# Nanobody substitutions at the surface of a bacterial BRCT domain

The starting design was a 113-residue nanobody (VHH) that could not be placed reliably on its target, a bacterial BRCT domain-containing protein. The target sequence may represent just one domain of that protein. All structures and changes in binding described here were computed, and none was measured in the lab.

Target sequence: MNPDNPFIGKSIAVTGKLDNYTRDGIKARLLELGAKPVSKVSGRTDYLILGTRPGNKLVKALALEITVLSEQEFERMNS

Starting design: QVQLQESGGGLVQAGGSLRLSCAASGNTSSLGYMGWYRQAPGKEREFVAAIVWDDETFYADSVKGRFTISRDNAKNTVYLQMNSLKPEDTAVYYCASTNRNYWGQGTQVTVSS

The predicted pose of the binder on its target:
Amino acid sequence: MNPDNPFIGKSIAVTGKLDNYTRDGIKARLLELGAKPVSKVSGRTDYLILGTRPGNKLVKALALEITVLSEQEFERMNS
Amino acid sequence: QVQLQESGGGLVQAGGSLRLSCAASGNTSSLGYMGWYRQAPGKEREFVAAIVWDDETFYADSVKGRFTISRDNAKNTVYLQMNSLKPEDTAVYYCASTNRNYWGQGTQVTVSS
Repeated sequence: MNPDNPFIGKSIAVTGKLDNYTRDGIKARLLELGAKPVSKVSGRTDYLILGTRPGNKLVKALALEITVLSEQEFERMNS
Repeated sequence: QVQLQESGGGLVQAGGSLRLSCAASGNTSSLGYMGWYRQAPGKEREFVAAIVWDDETFYADSVKGRFTISRDNAKNTVYLQMNSLKPEDTAVYYCASTNRNYWGQGTQVTVSS
């Protein structure tokens, strides 16, 4: 585990379809990074990873001013 | 990394229209959405509208049917067409994008009765 990664201890939701991950794959990756994958967006959510066709999770995240990351931004923050 | 520049604000009579623009520059290839927030004096900032990279659009209930967000990919520019403006729409309008660290400086919209 990279101790400097920004996702340790963070609650992270995912919406839409990602290019490089299945649903199970992104959950496993988040756990590997020390993050807490969450299925719903709430005021305690730290990040939302945005795929294509994101649906209503995006609306809720924007209304709560949760930080939204593209898949590319997520990948860059881990490199 | 990414700079956002808002324009198009101004003073308009109730019932009128304005079109805001937000031009993005820098490393824009990784942006997942662009959108608009607004903040009136003494109030919390609120979400207005967003457009994602696949062109799906989202709106706050207070502006649905009156505002339309669109994008010109050739210019890396997002527009907010605001119709049927009300005094309650008076605010500084901010452009925003992914990672929320990309905010413009804001553009003032004032709707007089």

Residues are numbered sequentially along each chain, not by an antibody convention, and CDR1 to CDR3 are the nanobody's variable loops. Each candidate was made from the working design, the best one up to that point, and compared with it.

## The variable loops and the target's nonpolar surface

The first candidate had leucine in place of Gly32 in CDR1 and isoleucine in place of Val52 in CDR2. With the starting placement uncertain, neither old residue had assignable contacts. Predicted affinity was higher, and this became the working design. Leu32 lay against target Val68, Leu69 and Ser70, while Ile52 met target Pro54. The added nonpolar bulk probably helped the nanobody settle on this surface, although the two substitutions' contributions could not be separated.

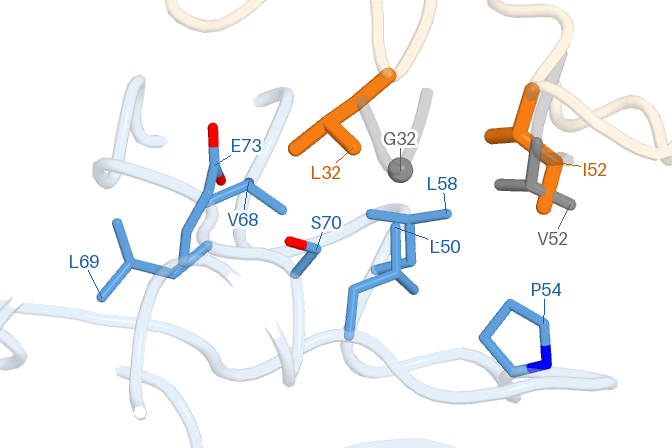
Leucine in place of Gly32 and isoleucine in place of Val52, with old side chains gray, new ones orange and target residues, including Pro54, Val68, Leu69 and Ser70, blue. Here and below, any dashes link polar atoms that lie close in one sampled model; the text counts only contacts that most of the models share.

Next came isoleucine in place of Thr28 in CDR1 and phenylalanine in place of Arg100 in CDR3. Thr28 had no lasting contact, whereas Arg100 rested on target Glu65, forming a salt bridge with it and a hydrogen bond to its backbone. The pair was computed to be favorable and was kept. Ile28 stayed clear of the target, and Phe100 lay against Glu65 without those polar bonds. Binder Trp53 shifted from target Leu50 to Thr52. These contacts did not readily explain the gain.

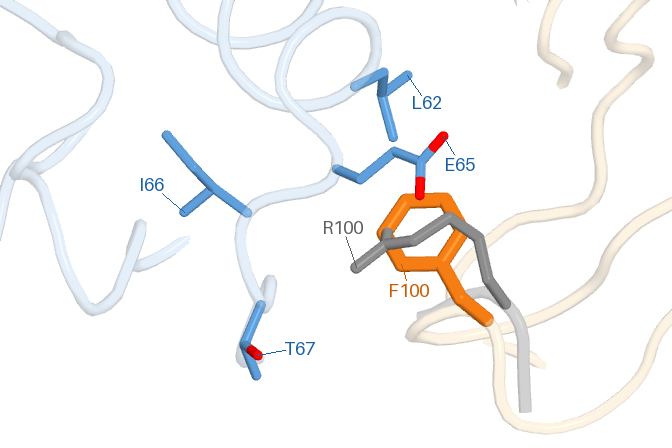
Phenylalanine in place of Arg100, with target Leu62, Glu65, Ile66 and Thr67.

Tryptophan in place of Tyr33 altered a CDR1 residue that touched target Leu62 and Val68. Predicted binding was much stronger, and the substitution was carried forward. Trp33 sat against Leu62, on a target helix, and gained no new partner. Its broader ring system may have covered that nonpolar side chain more effectively.

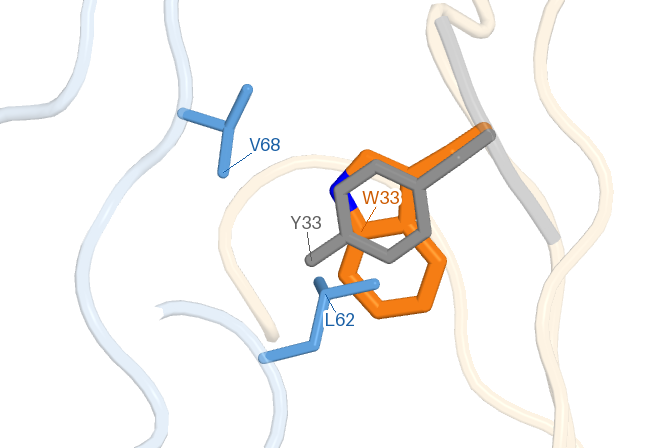
Tryptophan in place of Tyr33, with target Leu62 and Val68.

In CDR2, methionine in place of Phe58 replaced a ring that lay across target Pro54, Leu58 and Val59. This candidate was expected to be a much weaker binder, so Phe58 stayed. Methionine still reached Leu58 and Val59 but lost Pro54. Binder Leu32 and Phe47 also parted from target Leu50 and Val59, respectively, while binder Tyr37 met target Glu65. A flat, rigid ring probably spanned this junction of loop and helix better than a flexible chain.

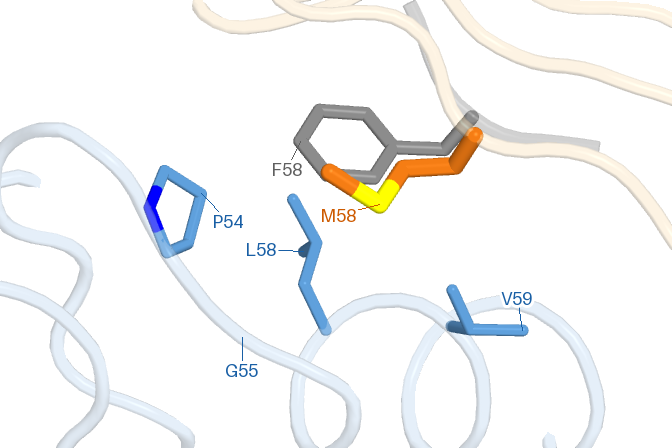
Methionine in place of Phe58, with target Pro54, Gly55, Leu58 and Val59.

Histidine in place of Trp33 changed the ring resting on target Leu62. Predicted affinity was lower, and tryptophan was retained. His33 touched target Val68 and hydrogen-bonded to target Glu73. Neighboring Leu32 also moved against Glu73, leaving target Leu50, Val68 and Leu69, while binder Ala50 and Tyr37 met target Leu62 and Glu65, respectively. The smaller, more polar ring apparently gave up nonpolar packing that its hydrogen bond could not repay.

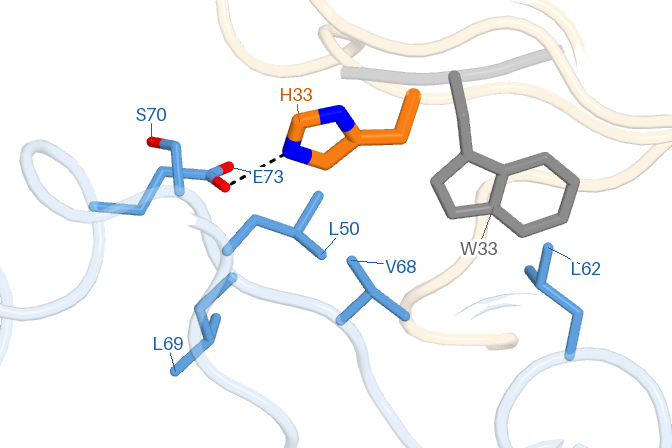
Histidine in place of Trp33, with target residues including Leu62, Val68 and Glu73.

## The edges of the interface

Glutamate in place of Phe100 was tested where CDR3 leaned on target Glu65. The substitution was expected to hurt and was not adopted. Glu100 made no consistent contact with the target, plausibly because the two negative side chains repelled each other.

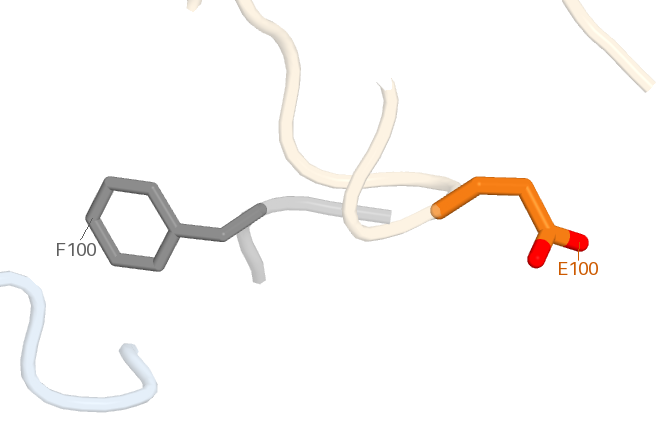
Glutamate in place of Phe100, with the earlier binder overlaid on the new pose and no target residue near enough to be drawn.

Threonine in place of Met34 changed a CDR1 residue that did not engage the target. Predicted binding was stronger, and Thr34 entered the working design. It had no stable target contact either, so the contacts left this result unexplained. An indirect effect on neighboring Leu32 and Trp33 was one possibility.

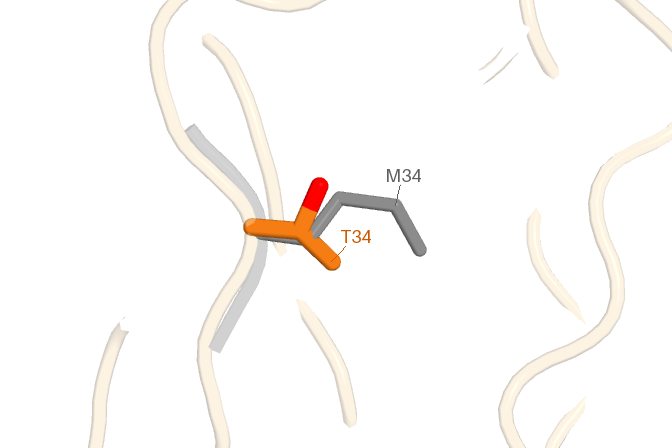
Threonine in place of Met34, with no target residue near enough to be drawn.

Another candidate combined arginine in place of Trp53 in CDR2 with alanine in place of Asn101 in CDR3. Trp53 lay on target Leu50 and Thr52, while Asn101 had no regular partner. Predicted affinity was essentially unchanged, and the working design was left as it was. Neither new residue held a target contact, which suggested that the packing of Trp53 contributed little, unless the substitutions offset each other.

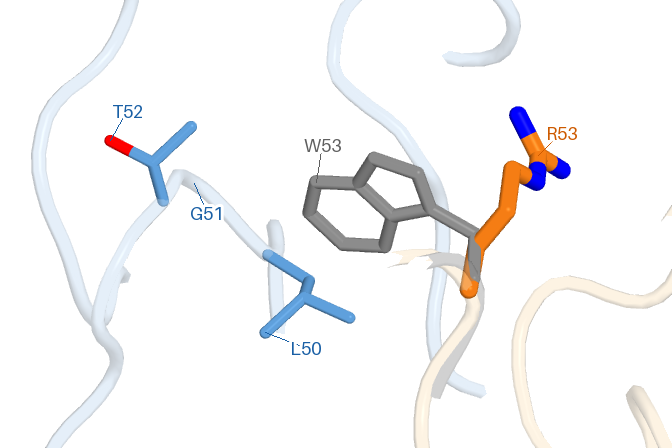
Arginine in place of Trp53, with target Leu50, Gly51 and Thr52.

## The target loops around Val68 and Arg53

Glutamate in place of Leu32 altered the CDR1 side chain nestled among target Leu50, Val68, Leu69 and Ser70. It was computed to be strongly unfavorable, and leucine remained. Of those partners, Glu32 kept only Ser70, and its charge lay close to that of target Glu73. Lost nonpolar packing and repulsion probably both contributed.

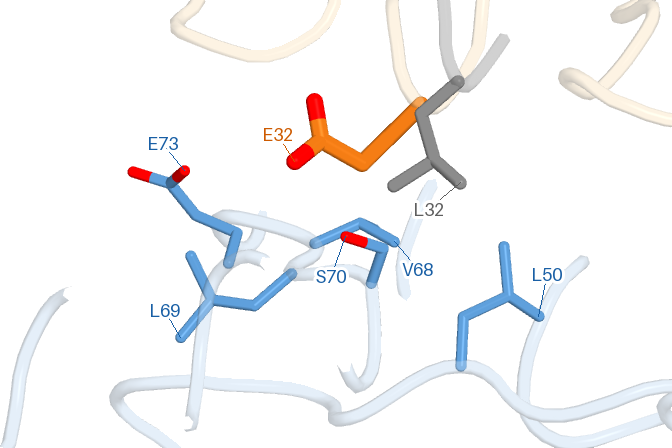
Glutamate in place of Leu32, with target Leu50, Val68, Leu69, Ser70 and Glu73.

Three substitutions then came together: arginine in place of Trp53 and aspartate in place of Glu56 in CDR2, with glycine in place of Thr98 in CDR3. Trp53 rested on target Leu50 and Thr52, Glu56 only grazed target Arg53 and Pro54, and Thr98 just reached target Val68. The candidate was expected to be a stronger binder, and all three were kept.

Asp56 formed a salt bridge with target Arg53, while the binder's own Arg53 merely brushed target Ser70. Gly98 had no persistent contact, but adjacent Asn99 now lay against target Thr67 and hydrogen-bonded to the backbone of target Val68. Phe100 lost a contact with target Ile66. The shorter acid may have positioned its charge better, and glycine may have let CDR3 approach more closely, but no single substitution could be credited.

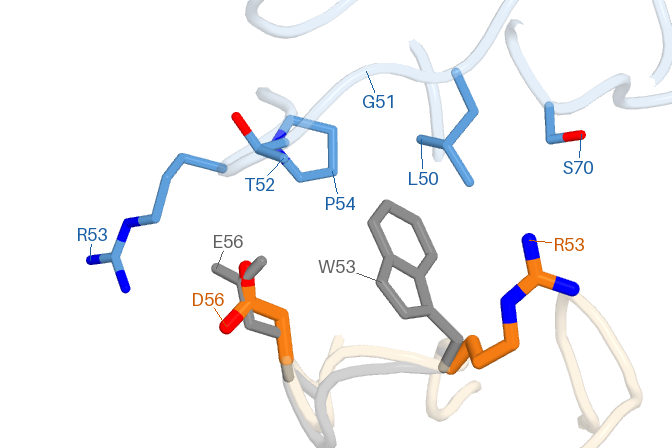
Arginine in place of Trp53 and aspartate in place of Glu56, with target residues including Leu50, Thr52, Arg53 and Ser70.

Tyrosine in place of Trp33 was paired with methionine in place of Asn99. In the working design, Trp33 touched target Leu62 and Val68, and Asn99 lay along target Thr67 and Val68 with its backbone hydrogen bond. Predicted binding was much weaker, and neither substitution was kept. Tyr33 retained the same partners, whereas Met99 disengaged. The earlier advantage of tryptophan over tyrosine suggested that position 33 explained at least part of the drop, leaving methionine's share uncertain.

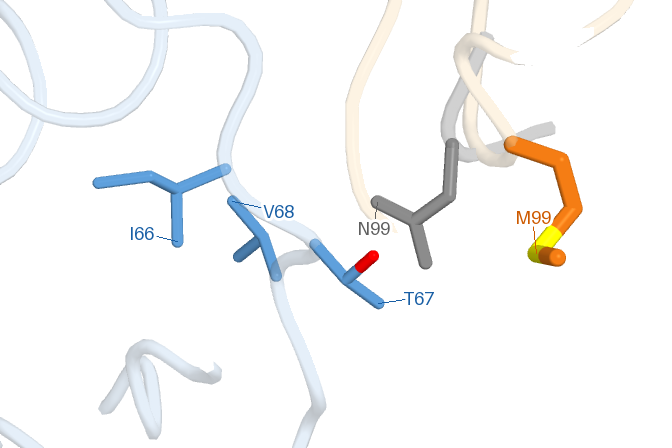
Methionine in place of Asn99, with target Ile66, Thr67 and Val68.

Histidine in place of Leu32 again changed the residue seated on target Leu50, Val68, Leu69 and Ser70. Predicted affinity was lower, so the working design kept leucine. His32 touched target Ser70 and Glu73 and hydrogen-bonded to the latter, but it lost the nonpolar partners. As at position 33, a bond to Glu73 appeared to be a poor exchange for hydrophobic packing.

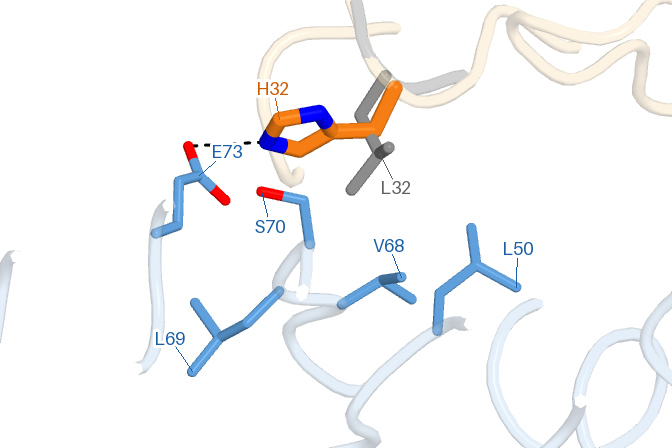
Histidine in place of Leu32, with target Leu50, Val68, Leu69, Ser70 and Glu73.

The next candidate restored three starting residues, with glycine in place of Leu32, valine in place of Ile52 and arginine in place of Phe100. The outgoing side chains touched the patch around target Val68, target Pro54 and target Glu65, respectively. The combination was expected to hurt considerably and was set aside. Gly32 only skimmed target Leu50 and Ser70, Val52 still met Pro54, and Arg100 found no stable partner.

Binder Asn99 also lost its contact with target Thr67 and its hydrogen bond to Val68. Elsewhere, binder Tyr37 met target Glu65, and binder Asp54 bonded to the backbone of target Arg53. Removal of the leucine was a plausible cause, given the other results at position 32, but its effect was not isolated here.

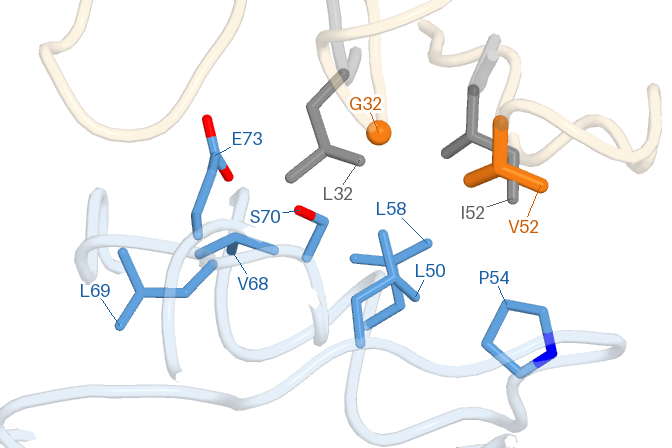
Glycine in place of Leu32 and valine in place of Ile52, with target residues including Leu50, Pro54, Val68 and Ser70.

## CDR3 and the target loop around Glu65

Asparagine in place of Phe100 exchanged the ring lying on target Glu65 for a small, neutral amide. Predicted binding was about the same, and Phe100 stayed. Asn100 also rested against Glu65. An aromatic ring therefore seemed unnecessary here, and the earlier result with glutamate more likely reflected its charge.

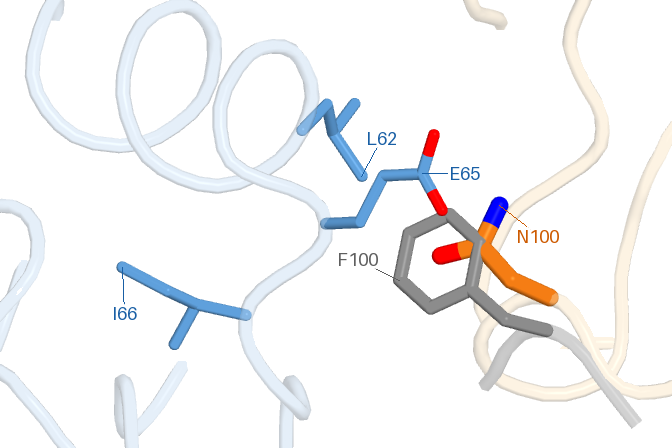
Asparagine in place of Phe100, with target Leu62, Glu65 and Ile66.

Tryptophan in place of Asn99 replaced the residue that touched target Thr67 and Val68 and bonded to the Val68 backbone. The substitution was computed to be roughly neutral and was not carried forward. Trp99 lacked the hydrogen bond but lay against target Thr67, Leu69 and Met77. Phe100 gained target Leu62 and Ile66, while Trp33 lost Val68. The new packing may have balanced the interactions given up.

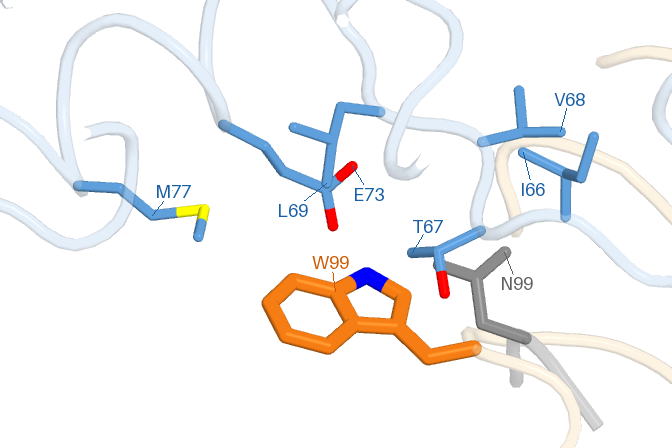
Tryptophan in place of Asn99, with target residues including Thr67, Val68, Leu69 and Met77.

Alanine in place of Asn101 was tested alone, at a position without a regular target partner. Predicted affinity showed no clear change, and asparagine was retained. Ala101 likewise stayed out of the interface. This supported the view that both substitutions in its earlier pairing with binder Arg53 had been close to neutral.

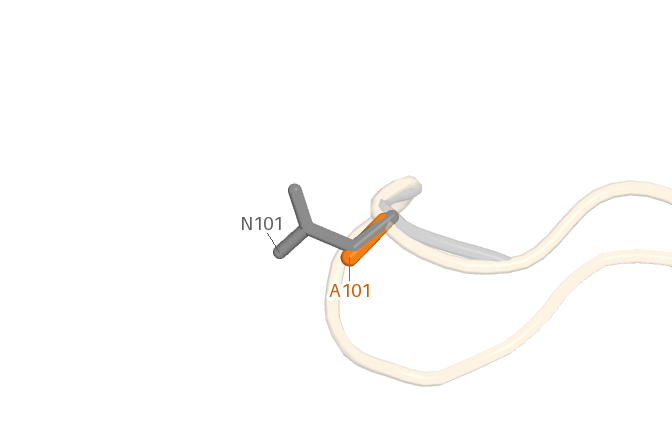
Alanine in place of Asn101, with no target residue near enough to be drawn.

## The whole interface

The best design overall carried Ile28, Leu32, Trp33, Thr34, Ile52, Arg53, Asp56, Gly98 and Phe100 as its differences from the start. It was expected to be a much stronger binder than the starting design, and its interface was modelled with confidence.

Final design: QVQLQESGGGLVQAGGSLRLSCAASGNISSLLWTGWYRQAPGKEREFVAAIIRDDDTFYADSVKGRFTISRDNAKNTVYLQMNSLKPEDTAVYYCASGNFNYWGQGTQVTVSS

Unchanged framework residues took part alongside the loops. Tyr37 lay against target Leu62 and hydrogen-bonded to its backbone, Phe47 covered target Val59, Leu62 and Ala63, and Arg45 formed a salt bridge with target Glu65. Their importance was not tested by substitution.

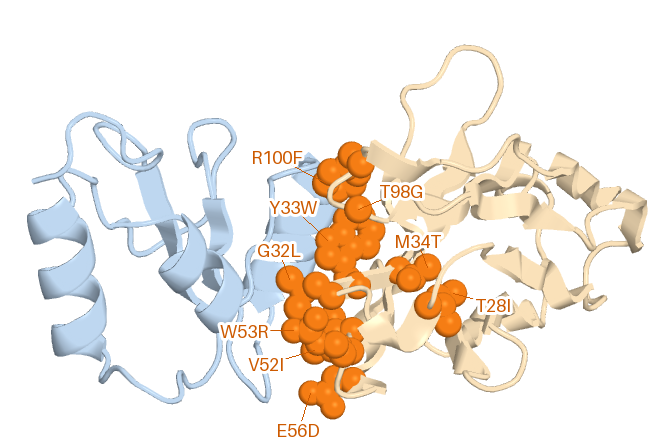
The whole final complex, with the target pale blue, the binder pale orange and side chains that differ from the start as orange spheres.

Against this target, the predictions favored well-fitted hydrophobic side chains at three binder positions above all. These were leucine at 32 on target Leu50, Val68 and Leu69, tryptophan at 33 on target Leu62 and Val68, and phenylalanine at 58 across target Pro54, Leu58 and Val59. Isoleucine at 52 beside target Pro54, aspartate at 56 facing target Arg53 and glycine at 98 were favored only as parts of combinations. Threonine at 34 was favored on its own, despite lying away from the target.

CDR3 was more tolerant, accepting asparagine or tryptophan at 99, phenylalanine or asparagine at 100, and asparagine or alanine at 101. The predictions disfavored glutamate at 32 or 100, near target Glu73 and Glu65, as well as smaller rings at 33 and methionine at 58. They also favored keeping the nonpolar packing of CDR1 over trading it for a hydrogen bond to target Glu73.